Client: The target is L-2,4-diaminobutyric acid acetyltransferase from Planctomycetaceae: MNESDNQKLTLRQPTTMDAGWMWRLVRETGVLDSNSCYLYLLLCRDFSESCIVAEDGSRIVGFISGYRPPETPNTLFIWQVGVSQSARRRGIALRMLISLVDRCRQQQGLEYVEATVTADNQASRRLFEKYANANRLDINEETGFVESEFVFGGHDAEPRLRIGPLNTTELRISELAP

The starting minibinder is: SFLAAAAALLESDTPDGKRRFARLLREAKRALRRASRNRDEGEFRKAQSLIIALLSLYKRYLQRR

In silico complex, binder last:
């Protein structure tokens, strides 16, 4: 199934009508092992401004979900990234991330993109590294100490990637000598 | 209860309360991923239910701003 004409993708904010498609995408790929459609309904209803879907024709072929953390509303935290297996190798994840970040910046100031990473999730790490490199942004990994209220004490460090500050967007324009 | 404590973190409207709430969300996501990798359906459902509850609390907090 050659997707050579993928330039006709629509990248847009989700609505609740997309939740079922997002849920099915996760179950079909096995990459994002979520069993609750209600989670996707909640995301599309209540956090749609920090989410994006990729639509190819009438099918949802990708999505990114995220939110702005309460302490740092100038940060977009990336929750999940999913791309249909039939739509892979078309750069859809990167295109979605670029479009989502651009939209979020226009709606409200945004200076950082963050995601939690694990050592064995190289696809997500590569996506964020590609994004940072393409936009000439700093990317740092933090291994933080955590004060946990979730379980008994002694929680592990919570490593995360932090990309930014995004306020250097004019670097791509400044590479153009008039 | 745990959720009442989580709500209090947001309702405090302090940098520390917000930071601690944000950590609860990240820990819940991490627990979800661990349960998925271990194919532990019980822990997966617990983590997902917690995520939904925390996001619902956060949406309510945002609506008051």
């Amino acid at each position: 199934m050659n997707e050579s004409d993928n330039q006709k993708l629509t990248l847009r904010q989700p609505t609740t009508m997309d939740a079922g498609w997002m849920w099915r995408l996760v179950r079909e790929t096995g990459v994002l092992d979520s069993n609750s459609c209600y989670l996707y309904l909640l995301l599309c209803r209540d956090f749609s401004e920090s989410c994006i879907v990729a639509e190819d024709g009438s099918r949802i072929v990708g999505f990114i979900s995220g939110y702005r953390p309460p302490e740092t509303p100038n940060t977009l935290f990336i929750w999940q990234v999913g791309v249909s297996q039939s739509a892979r190798r078309r750069g859809i994840a990167l295109r979605m991330l670029i479009s989502l970040v651009d939209r979020c910046r226009q709606q409200q100031g945004l200076e950082y993109v963050e995601a939690t990473v694990t050592a064995d999730n190289q696809a997500s790490r590569r996506l964020f590294e590609k994004y940072a490199n393409a936009n000439r942004l700093d990317i740092n990994e933090e291994t933080g100490f955590v004060e946990s209220e979730f379980v008994f004490g002694g929680h592990d460090a919570e490593p995360r990637l932090r990309i930014g500050p995004l306020n250097t967007t004019e670097l791509r324009i400044s590479e153009l000598a008039p | 209860s745990f959720l009442a404590a989580a709500a209090a973190l947001l309702e405090s409207d302090t940098p520390d309360g917000k930071r601690r709430f944000a950590r609860l969300l990240r820990e819940a996501k991490r627990a979800l991923r661990r349960a998925s990798r271990n194919r532990d359906e019980g822990e997966f459902r617990k983590a997902q239910s917690l995520i939904i509850a925390l996001l619902s609390l956060y949406k309510r907090y945002l609506q008051r701003r």

How does it sit?

Consultant: All structures and binding effects here come from computation, not measurement. The binder's second helix lies along the target's Tyr67, Phe77 and Trp79, with salt bridges to Asp156 and Glu158. Its third helix meets a hydrophobic patch formed by the target's Tyr38, Leu39, Leu42 and Phe47. Its first helix touches the target's Pro70 and Phe150.

Client: The binder's Leu62, in the third helix, only grazes the target's Phe47. Is it true that L62M would leave binding unaffected?

Consultant: Yes, predicted binding is essentially unaffected. Methionine rests against Phe47, but this contact appears to add little, so Leu62 stays.

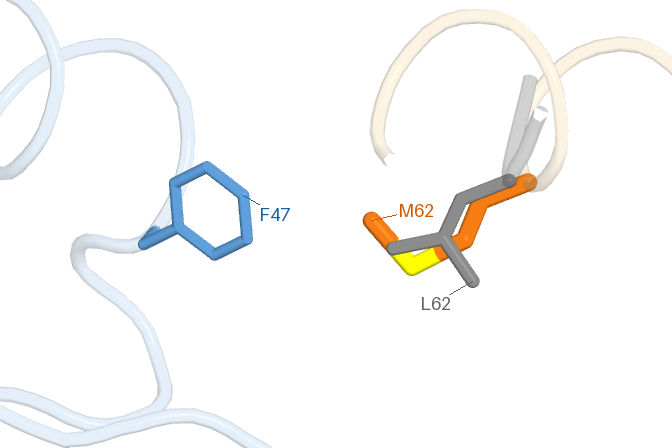
L62M beside the target's Phe47, with the old side chain gray, the new one orange and target residues blue. Here and below, any dashes link polar atoms that lie close in one sampled model; some don't hold up in repeat predictions, and the text doesn't count them.

Client: Arg19, in the binder's second helix, lies against the target's Glu71. Does R19K strengthen binding?

Consultant: No, computed binding stays about the same. Lysine keeps the contact and the positive charge, so either seems to serve. Arg19 remains.

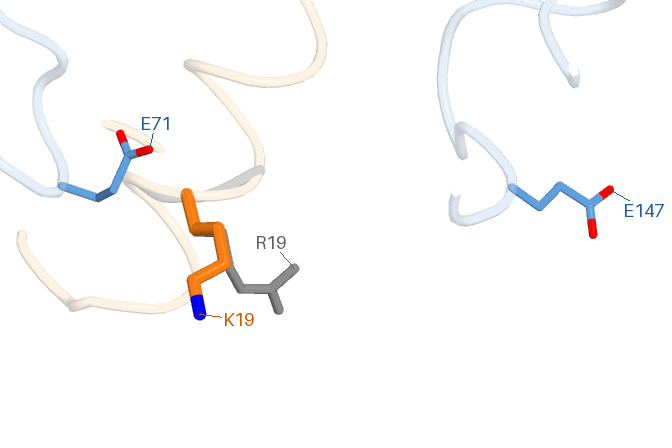
R19K with the target's Glu71 and Glu147.

Client: Further along, the binder's Leu25 touches the target's Tyr67, while Arg26 meets Phe77 and forms a salt bridge with Glu158. True or false: L25W+R26Y makes a weaker binder.

Consultant: True, it is predicted to be far weaker, with no reliable placement on the target. Two bulky rings may crowd this face, though neither edit can be blamed individually.

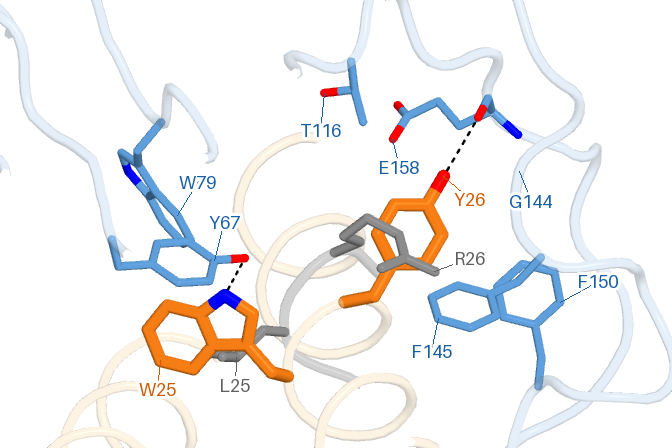
L25W+R26Y amid target residues including Tyr67, Trp79 and Glu158.

Client: The binder's Phe2, in the first helix, touches the target's Phe150, and Arg30, in the second, pairs with Asp156. Would F2A+R30F bind less well than the starting design?

Consultant: No, it is expected to bind better, and it becomes the current lead. Ala2 makes no lasting contact, Phe30 lies against the target's Glu158, and the binder's Ala22 gains Pro70. The old salt bridge seems dispensable, but the credit belongs to both edits together.

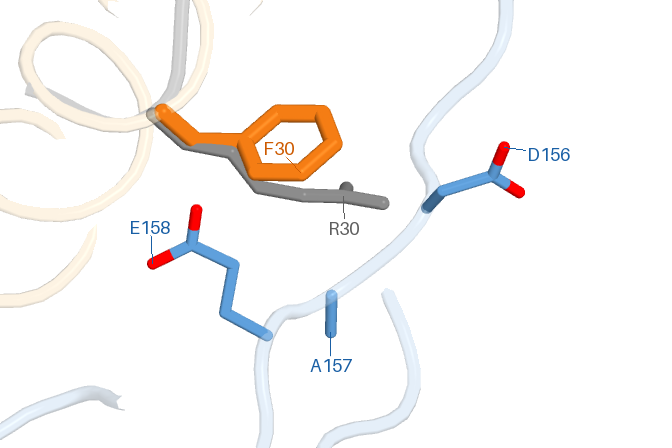
R30F beside the target's Asp156, Ala157 and Glu158.

Client: Leu10, in the binder's first helix, rests on the target's Pro70, and Ala35, in the second, brushes Leu32. Would L10D+A35I be a step backward?

Consultant: Yes, predicted binding worsens sharply, and the model finds no convincing fit. Aspartate may suit the nonpolar proline poorly, or isoleucine may be too large for its spot.

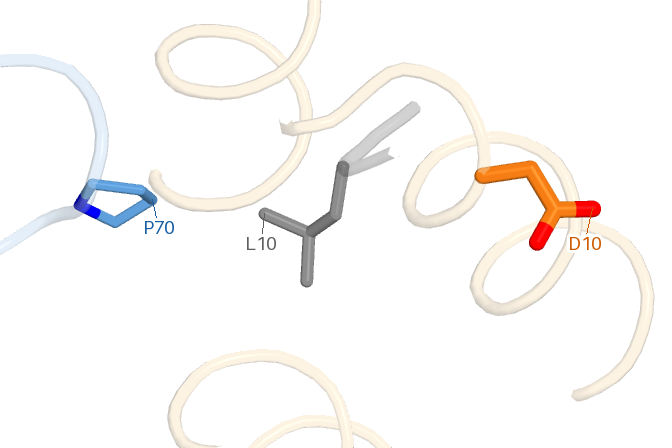
L10D near the target's Pro70, overlaid on the earlier design's pose.

Client: In the binder's third helix, Phe44 touches the target's Leu32 and Ser34, and Lys59 hydrogen-bonds to the backbone of Asp46. What does F44L+K59Y do to binding?

Consultant: It weakens binding in the model. Leu44 keeps only Leu32, while Tyr59 lies against Asp46 and Phe47 without the hydrogen bond. Less coverage of the loop, or the loss of a positive charge near Asp46, could be responsible.

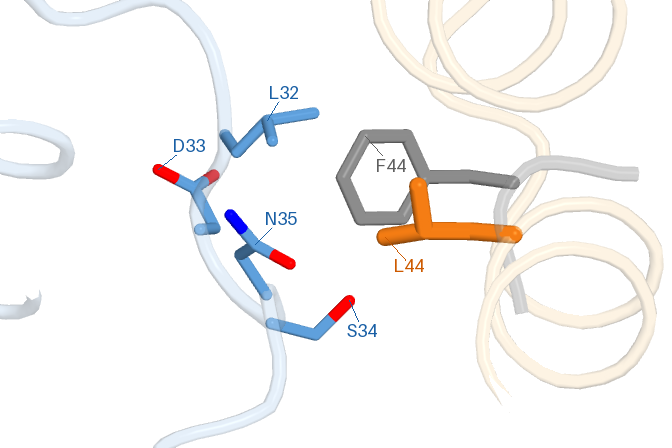
F44L against the target's Leu32, Asp33, Ser34 and Asn35.

Client: Leu55, midway along that binder helix, nestles against the target's Leu42 and Phe47. Is it true that L55R would leave binding unaffected?

Consultant: No, predicted binding drops steeply, leaving no dependable pose. The likely cause is a charged side chain pushed into a hydrophobic patch that cannot compensate it.

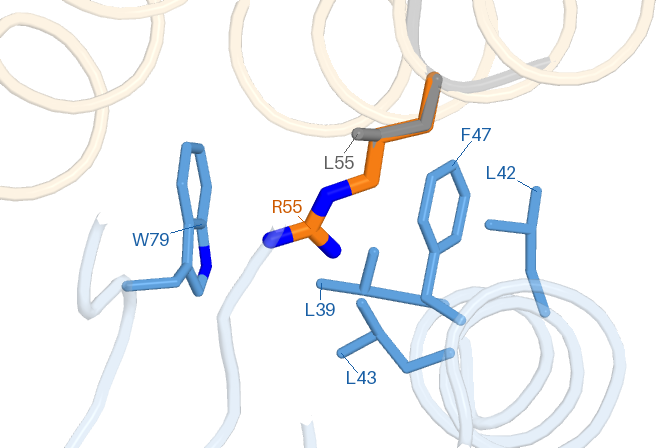
L55R overlaid on the earlier design's pose, with the target's Leu39, Leu42, Leu43, Phe47 and Trp79.

Client: Ser36, at the end of the binder's second helix, hardly reaches the target's Val31 and Leu32. Does S36D strengthen binding?

Consultant: Yes, it strengthens computed binding and joins the current lead. Asp36 contacts the target's Gly30 and Val31 and hydrogen-bonds to the backbone of Val31 and Leu32. A carboxylate accepts bonds from backbone amides well, which probably secures this loop. The binder's Glu41, Phe44 and Gln48 also gain contacts along it.

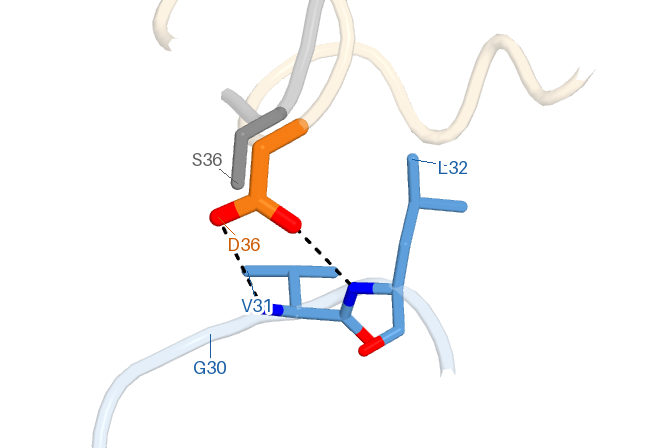
S36D beside the target's Gly30, Val31 and Leu32.

Client: Next door, the binder's Ala35 only skims the target's Leu32. True or false: A35D makes a weaker binder.

Consultant: True, it is modelled as far weaker, with no trustworthy pose. So slight a contact doesn't explain that. Since the design with isoleucine here also fared badly, the binder's own fold may need a small residue at this position.

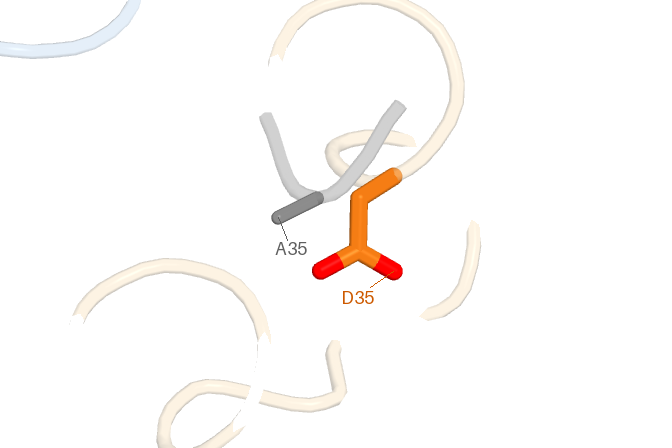
A35D, with no target residue close enough to draw.

Client: In the current lead's second helix, Phe30 lies on the target's His155 and Asp156, and Ala31 has no regular partner. Would F30Q+A31L bind less well?

Consultant: Yes, less well by prediction. Gln30 hydrogen-bonds to the backbone of His155 and Asp156, and Leu31 reaches the target's Phe152. These additions may not repay the loss of the aromatic ring, although leucine could carry its own cost.

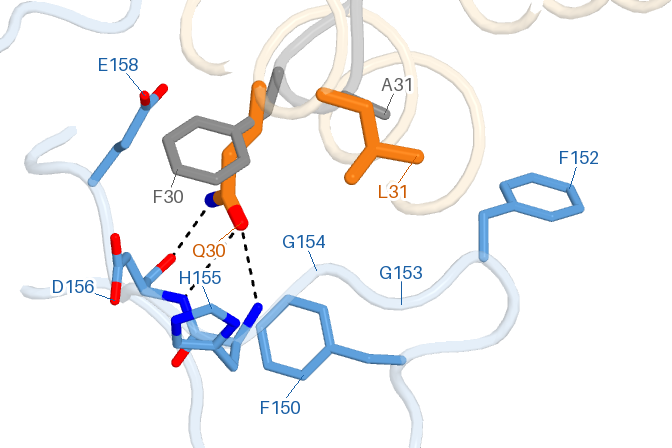
F30Q+A31L with target residues including Phe152, His155 and Asp156.

Client: The binder's Arg26 touches the target's Phe77 and sits near the like-charged Arg160. Ile51, in the third helix, touches Trp79. Would R26Y+I51M be a step backward?

Consultant: Yes, expected binding worsens greatly. Tyr26 contacts the target's Phe77, Thr116, Phe145 and Arg160, and Met51 keeps Trp79, while the binder's Ala22 loses Pro70. The contacts offer no clear explanation. Both designs with Tyr26 do poorly, which makes it a suspect, but it never appears alone.

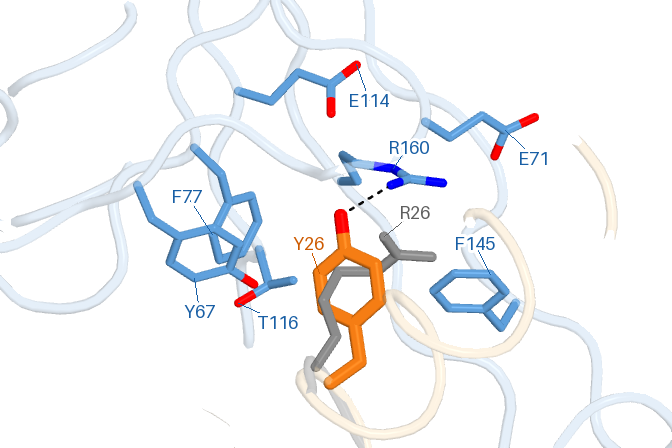
R26Y among target residues including Phe77, Thr116, Phe145 and Arg160.

Client: In the binder's third helix, Ala47 makes no consistent contact, and Leu55 sits on the target's Leu42 and Phe47. What does A47G+L55A do to binding?

Consultant: It severely weakens predicted binding, and the placement becomes uncertain. Alanine probably leaves the patch unfilled, which would fit the arginine result in pointing to a sizeable hydrophobic residue at 55. Glycine may also loosen the helix.

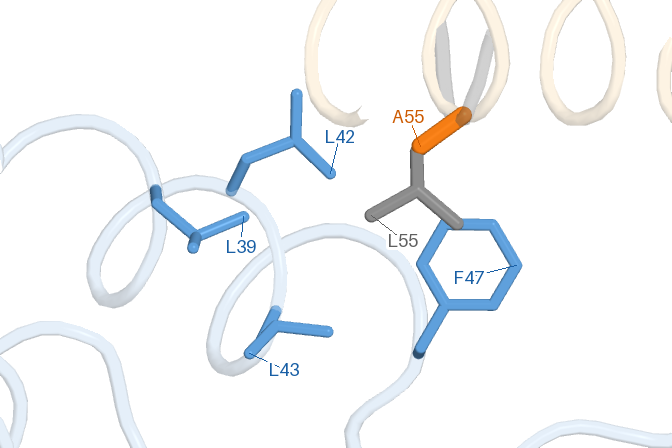
L55A overlaid on the earlier design's pose, with the target's Leu39, Leu42, Leu43 and Phe47.

Client: In the binder's second helix, Ala22 touches the target's Pro70, and Lys29 lies on Trp79 and hydrogen-bonds to its backbone. Is it true that A22S+K29R would leave binding unaffected?

Consultant: No, computed binding rises, and both edits enter the current lead. Ser22 hydrogen-bonds to the target's Glu71. Arg29 bonds to Tyr67 and lies against Phe77 and Trp79, aromatic rings that plausibly suit its flat, charged tip. The binder's Phe21 also gains Pro70, and its Arg33 gains Thr118. Either edit could drive the gain.

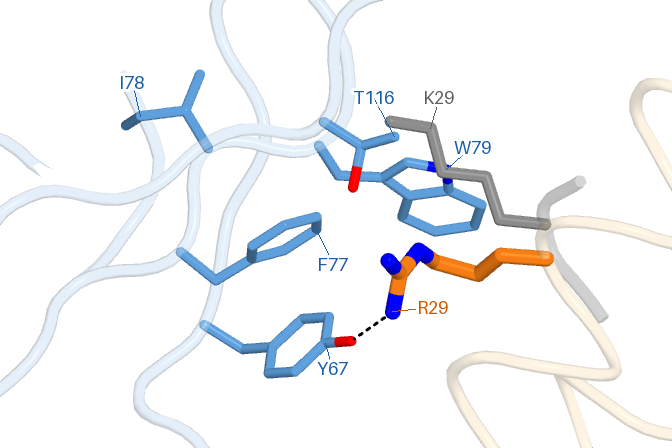
K29R with target residues including Tyr67, Phe77 and Trp79.

Client: The binder's Arg26 now has only the target's like-charged Arg160 for company. Does R26E strengthen binding?

Consultant: No, predicted binding stays about the same. Glu26 forms a salt bridge with Arg160 and touches the target's Phe145, but the binder's Arg33 loses Thr118. The changes may cancel, or charge may matter little here. Arg26 stays.

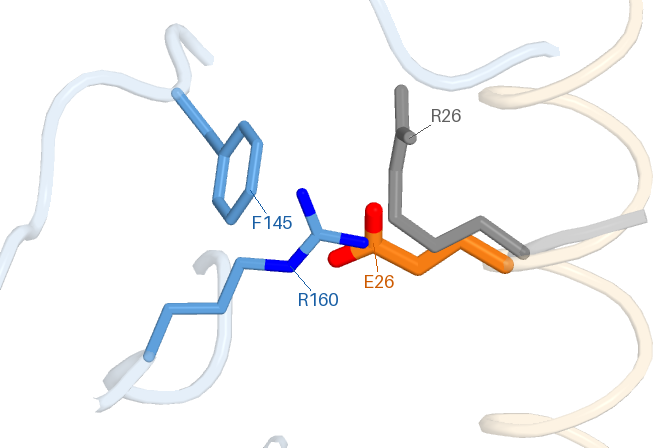
R26E with the target's Phe145 and Arg160.

Client: The binder's Phe30 rests on the target's His155 and Asp156. Glu41, in the third helix, touches Leu32 and hydrogen-bonds to Ser34, close to the like-charged Asp33. True or false: F30S+E41R makes a weaker binder.

Consultant: True, it is predicted to be much weaker. Ser30 hydrogen-bonds to the target's Glu158, but Arg41 scarcely reaches the loop, and the binder's Arg29 loses its bond to Tyr67. Giving up the ring, the Ser34 bonds or both probably outweighs any relief from charge repulsion.

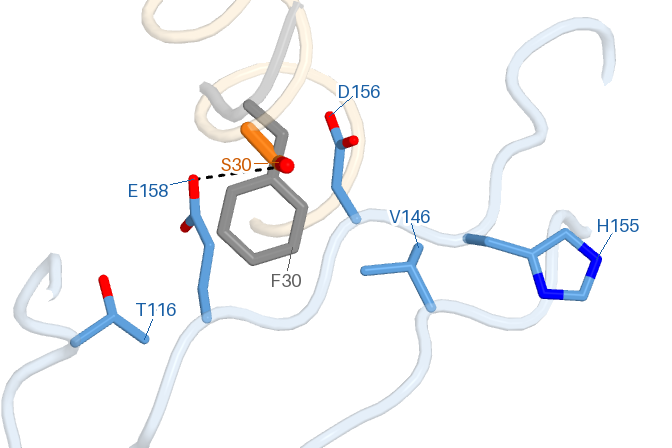
F30S with target residues including His155, Asp156 and Glu158.

Client: Which design comes out best overall?

Consultant: The one carrying F2A+A22S+K29R+R30F+S36D. It has a confidently modelled interface and is predicted to bind far better than the start. Its sequence is: SALAAAAALLESDTPDGKRRFSRLLREARFALRRADRNRDEGEFRKAQSLIIALLSLYKRYLQRR

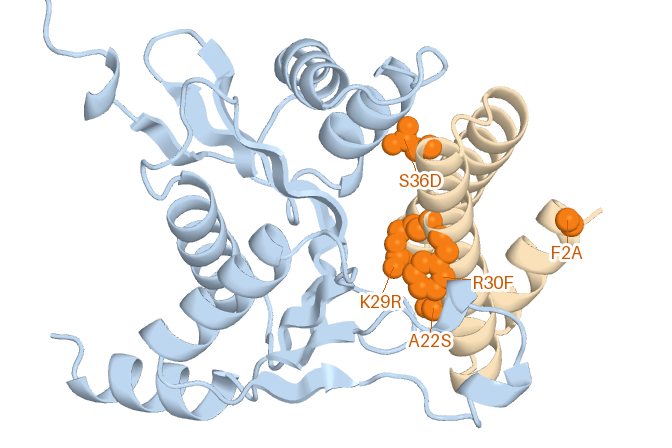
The final complex, with the target pale blue, the binder pale orange and side chains that differ from the start as orange spheres.

Client: So what does this target want from a binder?

Consultant: The predictions favor hydrophobic side chains on the target's helical patch, notably the binder's Leu55 against Leu42 and Phe47, with Ile52 and Tyr58 alongside. For the target's loop from Gly30 to Ser36, they favor an aspartate at binder position 36 that bonds to the backbone, accompanied by Glu41, Phe44 and Gln48.

On the evidence of paired edits, they also favor the binder's Arg29 against the target's aromatic strand residues, Ser22 by Glu71, and Phe30 by His155 and Asp156. Binder positions 19 and 62 tolerate conservative swaps, and 26 accepts either charge.

They argue against charge at binder position 55 and aspartate at 35. Less certainly, they disfavor shrinking 55, enlarging 35, tyrosine at 26, and glutamine or serine at 30. Extra contacts or a new salt bridge do not by themselves ensure better predicted binding.